The target is mouse FYVE, RhoGEF and PH domain-containing protein 5 (Fgd5), represented by this sequence: RALVIAQELLSSEKAYVQMLQHLSLDFHGAVLRALENVEQEGREPLAQEELRQGLRELPAICDLHQGILESLEQRLGDCGEGQPQVADIFLAREQEFEHHAAHILQFDRYLGLLAESCLLSPRLATTVREFEQSSQGGGQSMKHRMLRVVQRLFQYQVLLTDYLNNLCPDSAEYDNTQSALTLISKVTDRANES

The starting binder is a nanobody: QLQLVETGGGLVKPGGSLRLSCVVSGFTFSRYWMAWVRQAPGKELEWVSSISSGGTYTYYEDSVKGRFTISTDNAKNTLYLQMSSLKPEDTAVYYCARESIYDRTLDEYFDHWGQGTQVTVSS

Co-folded model of the target and the binder:
């Protein structure tokens, strides 16, 4: 049962990384092209630079989760019939998770800067609107799309809790999973500080 | 059987208030993120608000922030949307939706939906 839950963690991480890659590649590239047009018109260079800096944070989040995915693939590819060992994958990335929590706190500010830039550039506004309407099942706001980063932290808590409940309490993996849950819970709470 | 049932819609004048309810059954309510999603006539689905599992954190689309409040009552397995300062632009069918624990598709975010309840804001 623990292995089944660990495999669910792997498969959901794969889907999440694919979503982040699409968001990072499609959104980041389109916005940067639109900002080049605003820059050519001699508008607000400092506002553009802060927005560009915020856009660089999405690739960093994607890199974190690519690393988690690769580690999960390796561990579960090698697991055989033994008890899985995945909790340390999260523990090894404590500083990266705390860094990303700080960036989540800035999402509303970056989205505000984007909205202001859209008022100054009809091309940028069109680019953002087209991206928001590109998803299957209808348009979702950029805010809801970015909220998936926060939701993944809660999903980790659910999956790791179920995982813990299917581990031998005497095992090192049980102790490591408790520690990973503590880490993820702290990061999740920090990411939602007002 | 997994069920989400919305109630509380109706006709209201601009500036008025309504409270939508969604009673759920067939799953552990407190373990899932829940959301309200709306669809205005002739328009695409629009995410309105989400509440984290356990009810601790709430999130809103900018157009409703400050006017709408999402909440839960875990003892009653009920999700609420308190709507205030209603505008004609809020006219829509409002759906209660469960957010997936994990998402195997890039575009699928909600795995279960209610039937919807009509909210009409008109003079």
């Amino acid at each position: 049962r623990a292995l089944v839950i660990a495999q669910e963690l792997l498969s959901s991480e794969k889907a999440y990384v694919q979503m982040l890659q699409h968001l990072s590649l499609d959104f980041h590239g389109a916005v940067l092209r639109a900002l080049e047009n605003v820059e050519q018109e001699g508008r607000e260079p400092l506002a553009q630079e802060e927005l560009r800096q915020g856009l660089r944070e999405l690739p960093a989040i994607c890199d974190l989760h690519q690393g988690i995915l690769e580690s999960l693939e390796q561990r579960l590819g090698d697991c055989g019939e033994g008890q899985p060992q995945v909790a340390d994958i999260f523990l090894a990335r404590e500083q990266e998770f705390e860094h990303h929590a700080a960036h989540i706190l800035q999402f509303d500010r970056y989205l505000g800067l984007l909205a202001e830039s859209c008022l100054l550039s009809p091309r940028l506004a069109t680019t953002v609107r087209e991206f928001e309407q590109s998803s299957q099942g209808g348009g979702q706001s950029m805010k809801h799309r970015m909220l998936r980063v926060v939701q993944r932290l809660f999903q980790y808590q659910v999956l790791l809790t179920d995982y813990l409940n299917n581990l031998c309490p005497d095992s090192a993996e049980y102790d490591n999973t408790q520690s990973a849950l503590t880490l993820i819970s702290k990061v999740t709470d920090r990411a939602n500080e007002s | 059987q997994l069920q989400l049932v919305e109630t509380g819609g109706g006709l209201v004048k601009p500036g008025g208030s309504l409270r939508l309810s969604c009673v759920v059954s067939g799953f552990t309510f407190s373990r899932y993120w829940m959301a309200w999603v709306r669809q205005a006539p002739g328009k695409e689905l629009e995410w309105v608000s989400s509440i984290s599992s356990g009810g601790t954190y709430t999130y809103y689309e900018d157009s409703v922030k400050g006017r709408f409040t999402i909440s839960t009552d875990n003892a009653k397995n009920t999700l609420y949307l308190q709507m205030s300062s209603l505008k004609p632009e809020d006219t829509a069918v409002y759906y209660c939706a469960r957010e997936s624990i994990y998402d195997r598709t890039l575009d699928e975010y909600f795995d279960h939906w209610g039937q919807g309840t009509q909210v009409t804001v008109s003079s």

The site is mostly helical. On the target, Leu147, Phe154, Val158 and Leu159 offer nonpolar surface among the charged Lys143, Arg148 and Asp162. The target's helical stretch from Glu8 to His22, its loop from Ser135 to Ser141 and its surface around Asn192 also lie within reach. The nanobody meets the site with all three CDR loops and part of its framework. Numbering is sequential along each chain, not by an antibody scheme.

All structures and outcomes here are computed predictions, not measurements. Each mutant is compared with the parent, the best design up to that point.

## Mutant 1: positions 56 and 104

With threonine 56 to serine and arginine 104 to lysine, the nanobody is predicted to bind about as well as before. In CDR2, Ser56 just brushes the target's Asn192, where threonine has no stable partner. In CDR3, arginine and lysine both only graze the target's Ser11 and Ala15, so these conservative edits probably have little to disturb. The parent stays.

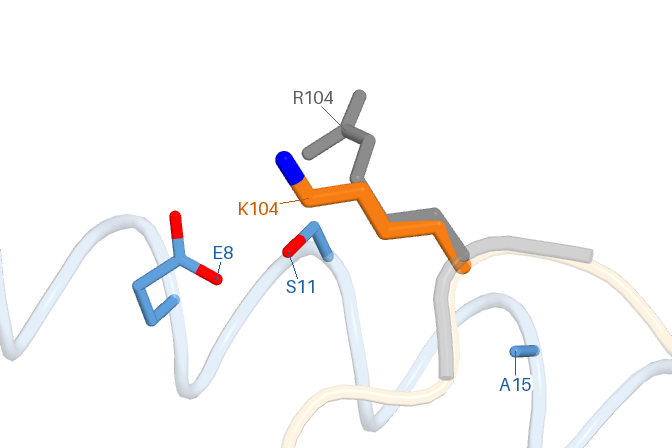
Arginine 104 (gray) to lysine (orange), with the target's Glu8, Ser11 and Ala15 in blue. The close-ups each come from a single predicted structure, whose polar contacts are dashed; some don't hold up in repeat predictions, and the text doesn't count them.

## Mutant 2: positions 53 and 56

With serine 53 to tyrosine and threonine 56 to serine, both in CDR2, engagement with the target likely remains steady. Tyr53 gives up serine's faint contact with the target's Phe154 and finds no replacement, while Ser56 rests against the target's Asn192. A larger side chain seems to offer little without a surface to meet. Neither edit is kept.

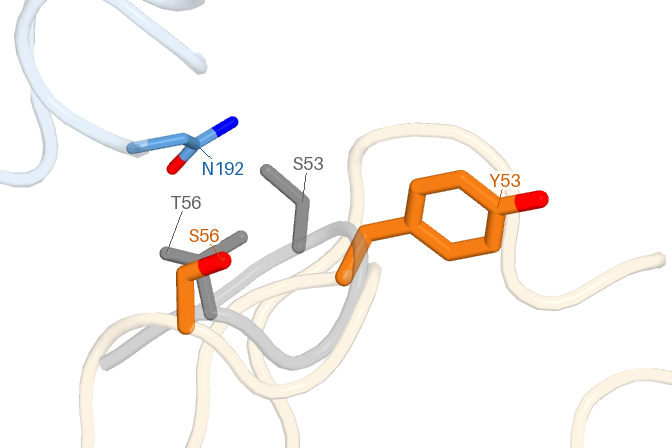
Serine 53 to tyrosine and threonine 56 to serine, with the old binder laid onto the new pose and the target's Asn192 drawn.

## Mutant 3: position 56

If threonine 56 is changed to lysine, binding is predicted to improve. Where threonine makes no lasting contact, the long, positive lysine reaches the target's Asp189 and forms a salt bridge. That pairing plausibly helps, although the framework's Leu45 and Trp47 also gain contacts with the target's Gly138 and Gly139. This mutant becomes the parent.

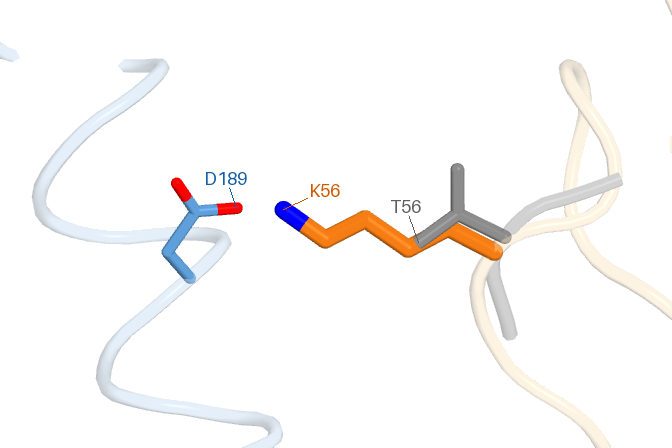
Threonine 56 to lysine, with the target's Asp189.

## Mutant 4: positions 31 and 56

As for arginine 31 to lysine with lysine 56 to serine, the nanobody ends up binding worse in the prediction. In CDR1, Lys31 preserves the salt bridge to the target's Asp162 and leans on its Val158. Ser56 loses the bridge to the target's Asp189, and the new framework contacts disappear too. Those losses may contribute, but the edits cannot be judged separately here. Both are dropped.

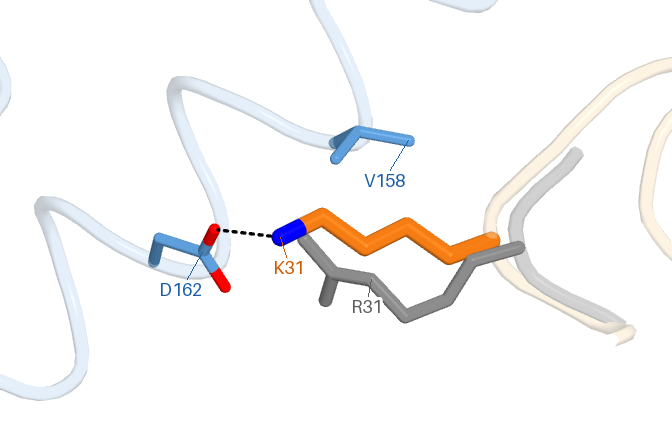
Arginine 31 to lysine, with the target's Val158 and Asp162.

## Mutant 5: positions 52 and 56

With serine 52 to asparagine and lysine 56 to serine, engagement is expected to hold steady. In CDR2, Asn52 lies against the target's Phe154, as serine does. The bridge to the target's Asp189 is lost again, this time without a clear penalty, so that bridge alone does not explain the outcomes. The parent is unchanged.

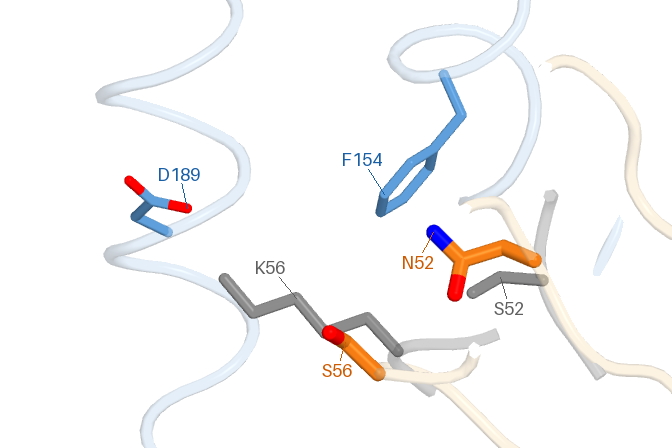
Serine 52 to asparagine and lysine 56 to serine, with the target's Phe154 and Asp189.

## Mutant 6: positions 28, 101 and 103

If threonine 28 to lysine, isoleucine 101 to valine and aspartate 103 to glutamate are made together, modelled binding improves. Position 28 in CDR1 has no stable contact either way. In CDR3, isoleucine rests on the target's Gln155, while the smaller valine also fits against its Val158 and Leu159. Glu103, one carbon longer than aspartate, turns a glancing contact with the target's Arg148 into a salt bridge. Snugger packing and charge pairing may both help, though neither is isolated. All three edits enter the parent.

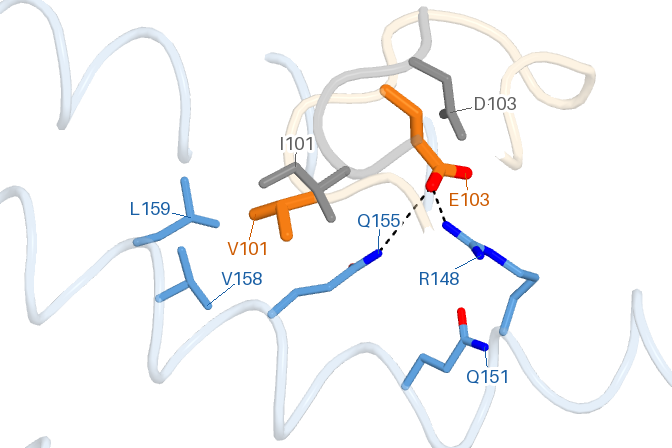
Isoleucine 101 to valine and aspartate 103 to glutamate, with the target's Arg148, Gln155, Val158 and Leu159.

## Mutant 7: position 106

As for leucine 106 to glutamate, predicted binding ends up about where it was. This CDR3 residue still lies against the target's Met19, and adds hydrogen bonds to that residue's backbone and to the target's His22. The new bonds may only repay the cost of drawing a charged group out of water. The edit is not kept.

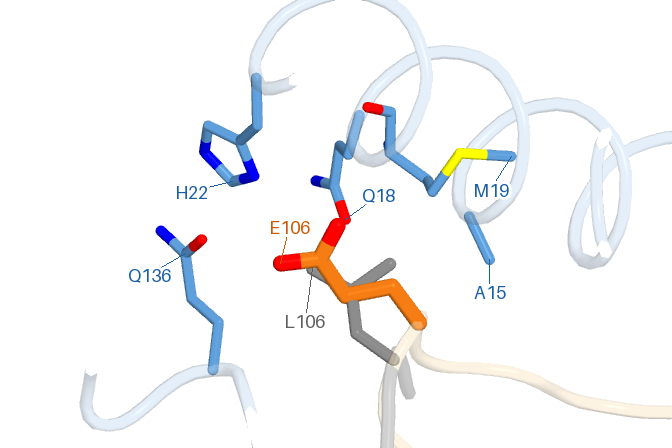
Leucine 106 to glutamate, with the target's Gln18, Met19 and His22.

## Mutant 8: positions 56, 105 and 106

With lysine 56 to serine, threonine 105 to serine and leucine 106 to phenylalanine, computed engagement stays level. In this parent, Lys56 rests on the target's Asn192 instead of forming a salt bridge, and serine can do the same. Position 105 in CDR3 remains without a partner. Phe106 covers the target's Gln18 as well as Met19, to no evident benefit. The parent stands.

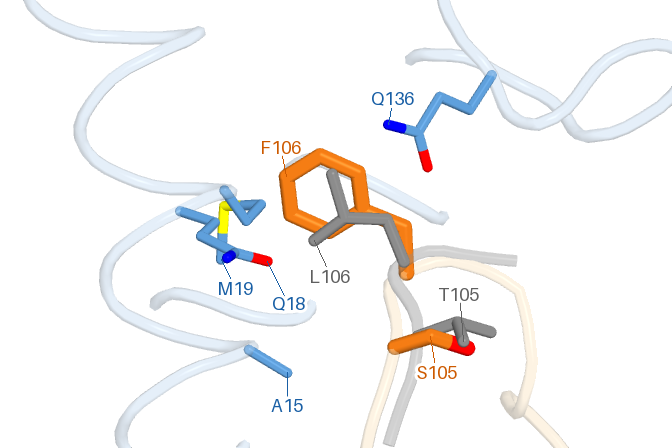
Leucine 106 to phenylalanine and threonine 105 to serine, with the target's Ala15, Gln18, Met19 and Gln136.

## Mutant 9: positions 28 and 103

If lysine 28 to threonine and glutamate 103 to methionine are made, binding is expected to be largely untouched. Position 28 again has no partner. Met103 trades the salt bridge with the target's Arg148 for packing against its Ala15 and Tyr16, suggesting that nonpolar contact can stand in for charge here. Neither edit is carried forward.

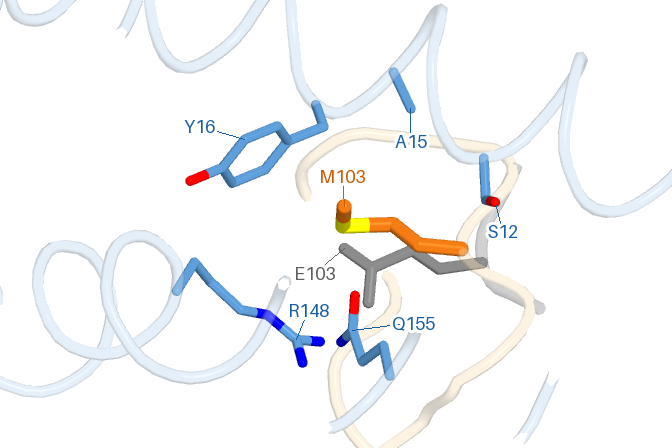
Glutamate 103 to methionine, with the target's Ala15, Tyr16 and Arg148.

## Mutant 10: positions 56 and 106

As for lysine 56 to serine with leucine 106 to glutamate, the nanobody is predicted to bind much as before. Ser56 leaves the target's Asn192 and only skims its Arg190. Glu106 stays against the target's Met19 and adds hydrogen bonds to its backbone and, through its own backbone, to the target's Arg148. The binder's Arg31 loses its bridge to the target's Asp162, so gains and losses may cancel. The parent is retained.

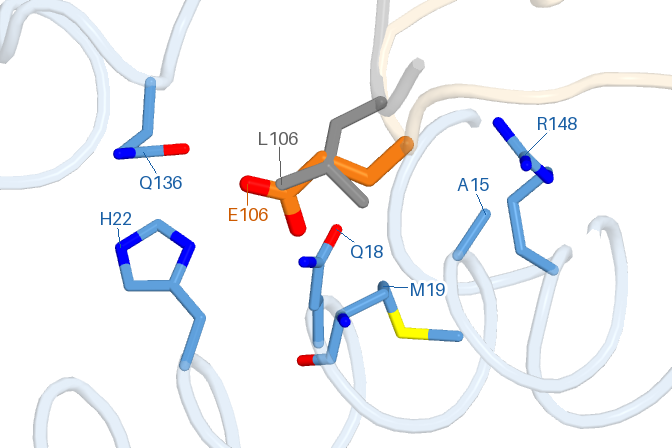
Leucine 106 to glutamate, with the target's Met19, His22 and Arg148.

## Mutant 11: positions 32 and 102

With tyrosine 32 to leucine and tyrosine 102 to glutamine, predicted engagement fades sharply. In CDR1, Leu32 loses the ring's contact with the target's Val158. In CDR3, Tyr102 spans the target's Glu8 and Leu159 and hydrogen-bonds to its Asp162. Glutamine keeps the first contact but exchanges the others for the target's Ser11 and Ser12. The binder's Arg31 also lets go of the target's Val158 and Asp162. One or both rings probably hold this patch together, and the parent keeps both.

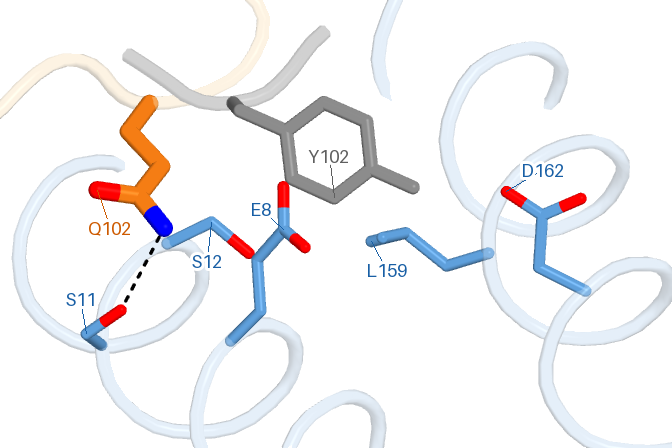
Tyrosine 102 to glutamine, with the target's Glu8, Ser11, Ser12, Leu159 and Asp162.

## Mutant 12: positions 56, 103, 106 and 107

If lysine 56 to serine, glutamate 103 to methionine, leucine 106 to glutamate and aspartate 107 to tyrosine are combined, binding is predicted to improve. Ser56 hydrogen-bonds to the target's Asn192, where lysine simply rests. Met103 gives up the bridge to the target's Arg148 and settles on its Ser12. Glu106 retains contact with the target's Met19, lies along its Gln18, hydrogen-bonds to its His22 and pairs with its Arg145.

In CDR3, Asp107 has no stable partner, whereas tyrosine reaches the target's loop, lying on Gly138 and hydrogen-bonding to the backbone of Ser135 and Gln136. Glycine leaves the backbone exposed, which suits a flat ring. The other three edits have appeared without a gain, making Tyr107 a plausible contributor, but the benefit may need the combination. All four pass into the parent.

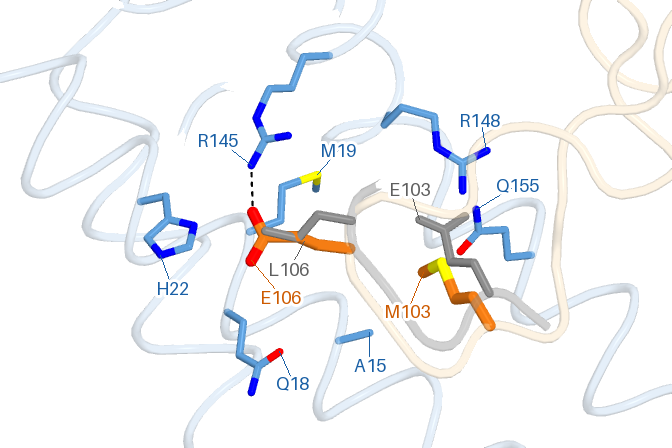
Glutamate 103 to methionine and leucine 106 to glutamate, with the target's Gln18, Met19, His22, Arg145 and Arg148.

## Mutant 13: positions 28, 53 and 57

As for lysine 28 to threonine, serine 53 to proline and tyrosine 57 to histidine, modelled binding ends up about the same. Position 28 still contacts nothing consistently. In CDR2, His57 keeps hydrogen bonds to the backbone of the target's Ala191 and Asn192, but loses tyrosine's reach to its Ile104, Phe154 and Thr188. Pro53 sits against the target's Phe154, which serine only brushes, and may compensate. The parent stays.

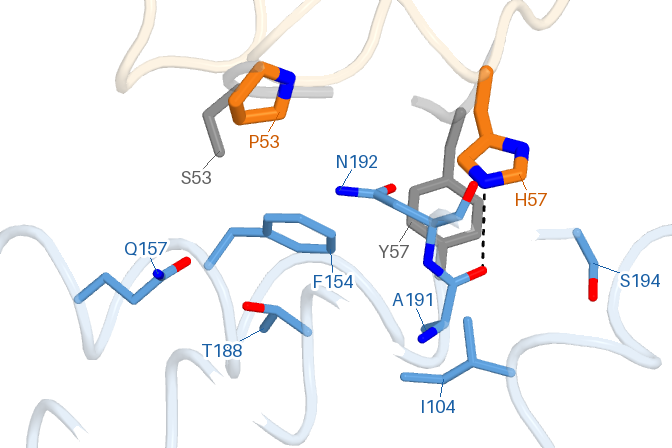
Tyrosine 57 to histidine and serine 53 to proline, with the target's Ile104, Phe154, Thr188, Ala191 and Asn192.

## Mutant 14: positions 33 and 107

With tryptophan 33 to methionine and tyrosine 107 to serine, engagement is expected to fade. In CDR1, Met33 still meets the target's Leu147 and Gln151 but loses its Phe154. Ser107 gives up the target's loop and merely grazes its Arg148. Each edit removes a broad aromatic surface, and either or both could explain the decline. Neither is kept.

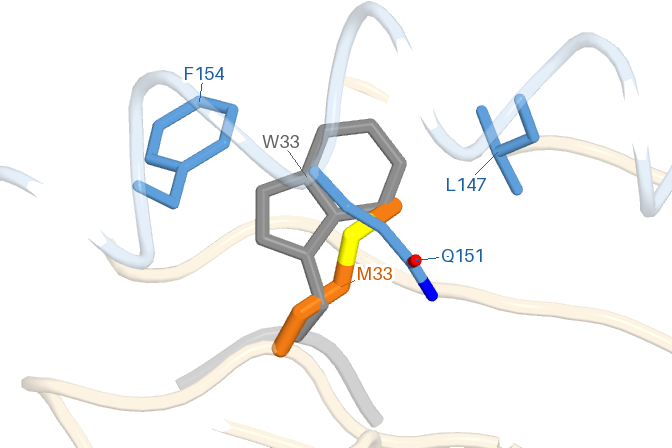
Tryptophan 33 to methionine, with the target's Leu147, Gln151 and Phe154.

## The resulting design

Mutant 12 is the best design overall, with a confidently modelled interface and far better predicted binding than the start. It carries threonine 28 to lysine, threonine 56 to serine, isoleucine 101 to valine, aspartate 103 to methionine, leucine 106 to glutamate and aspartate 107 to tyrosine.

Its sequence is: QLQLVETGGGLVKPGGSLRLSCVVSGFKFSRYWMAWVRQAPGKELEWVSSISSGGSYTYYEDSVKGRFTISTDNAKNTLYLQMSSLKPEDTAVYYCARESVYMRTEYEYFDHWGQGTQVTVSS

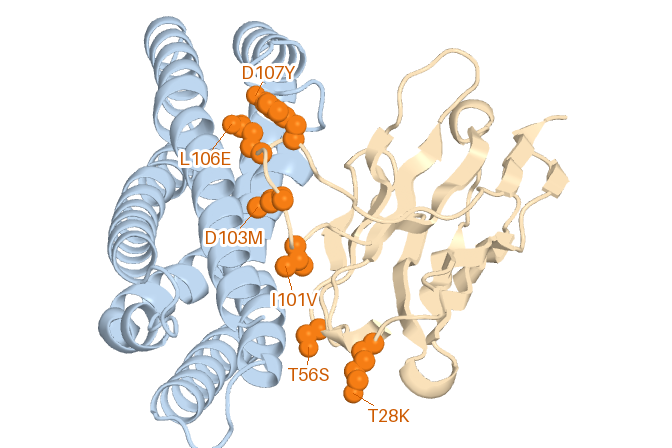
The final complex, with the target pale blue, the binder pale orange and side chains that differ from the start as orange spheres.

## What this target wants

The predictions favor aromatic side chains on the target's nonpolar helical surface: the binder's Trp33 on Leu147 and Phe154, its Tyr32 on Val158, and its Tyr102 on Leu159, with a compact Val101 alongside. They also favor a tyrosine at 107 that reaches the backbone of the target's loop, at least alongside Met103 and Glu106. Complementary charges surround this packing, with the binder's Arg31, Asp62, Glu99 and Glu106 meeting the target's Asp162, Lys143, Arg148 and Arg145, respectively.

Binder positions 28, 52, 53, 104 and 105 appear tolerant of the edits tried. Depending on the accompanying edits, 56 accepts lysine or serine, 57 tyrosine or histidine, and 103 glutamate or methionine. The predictions caution against assuming that extra hydrogen bonds bring a gain, and against stripping the rings from positions 33 and 107 together or, above all, from 32 and 102.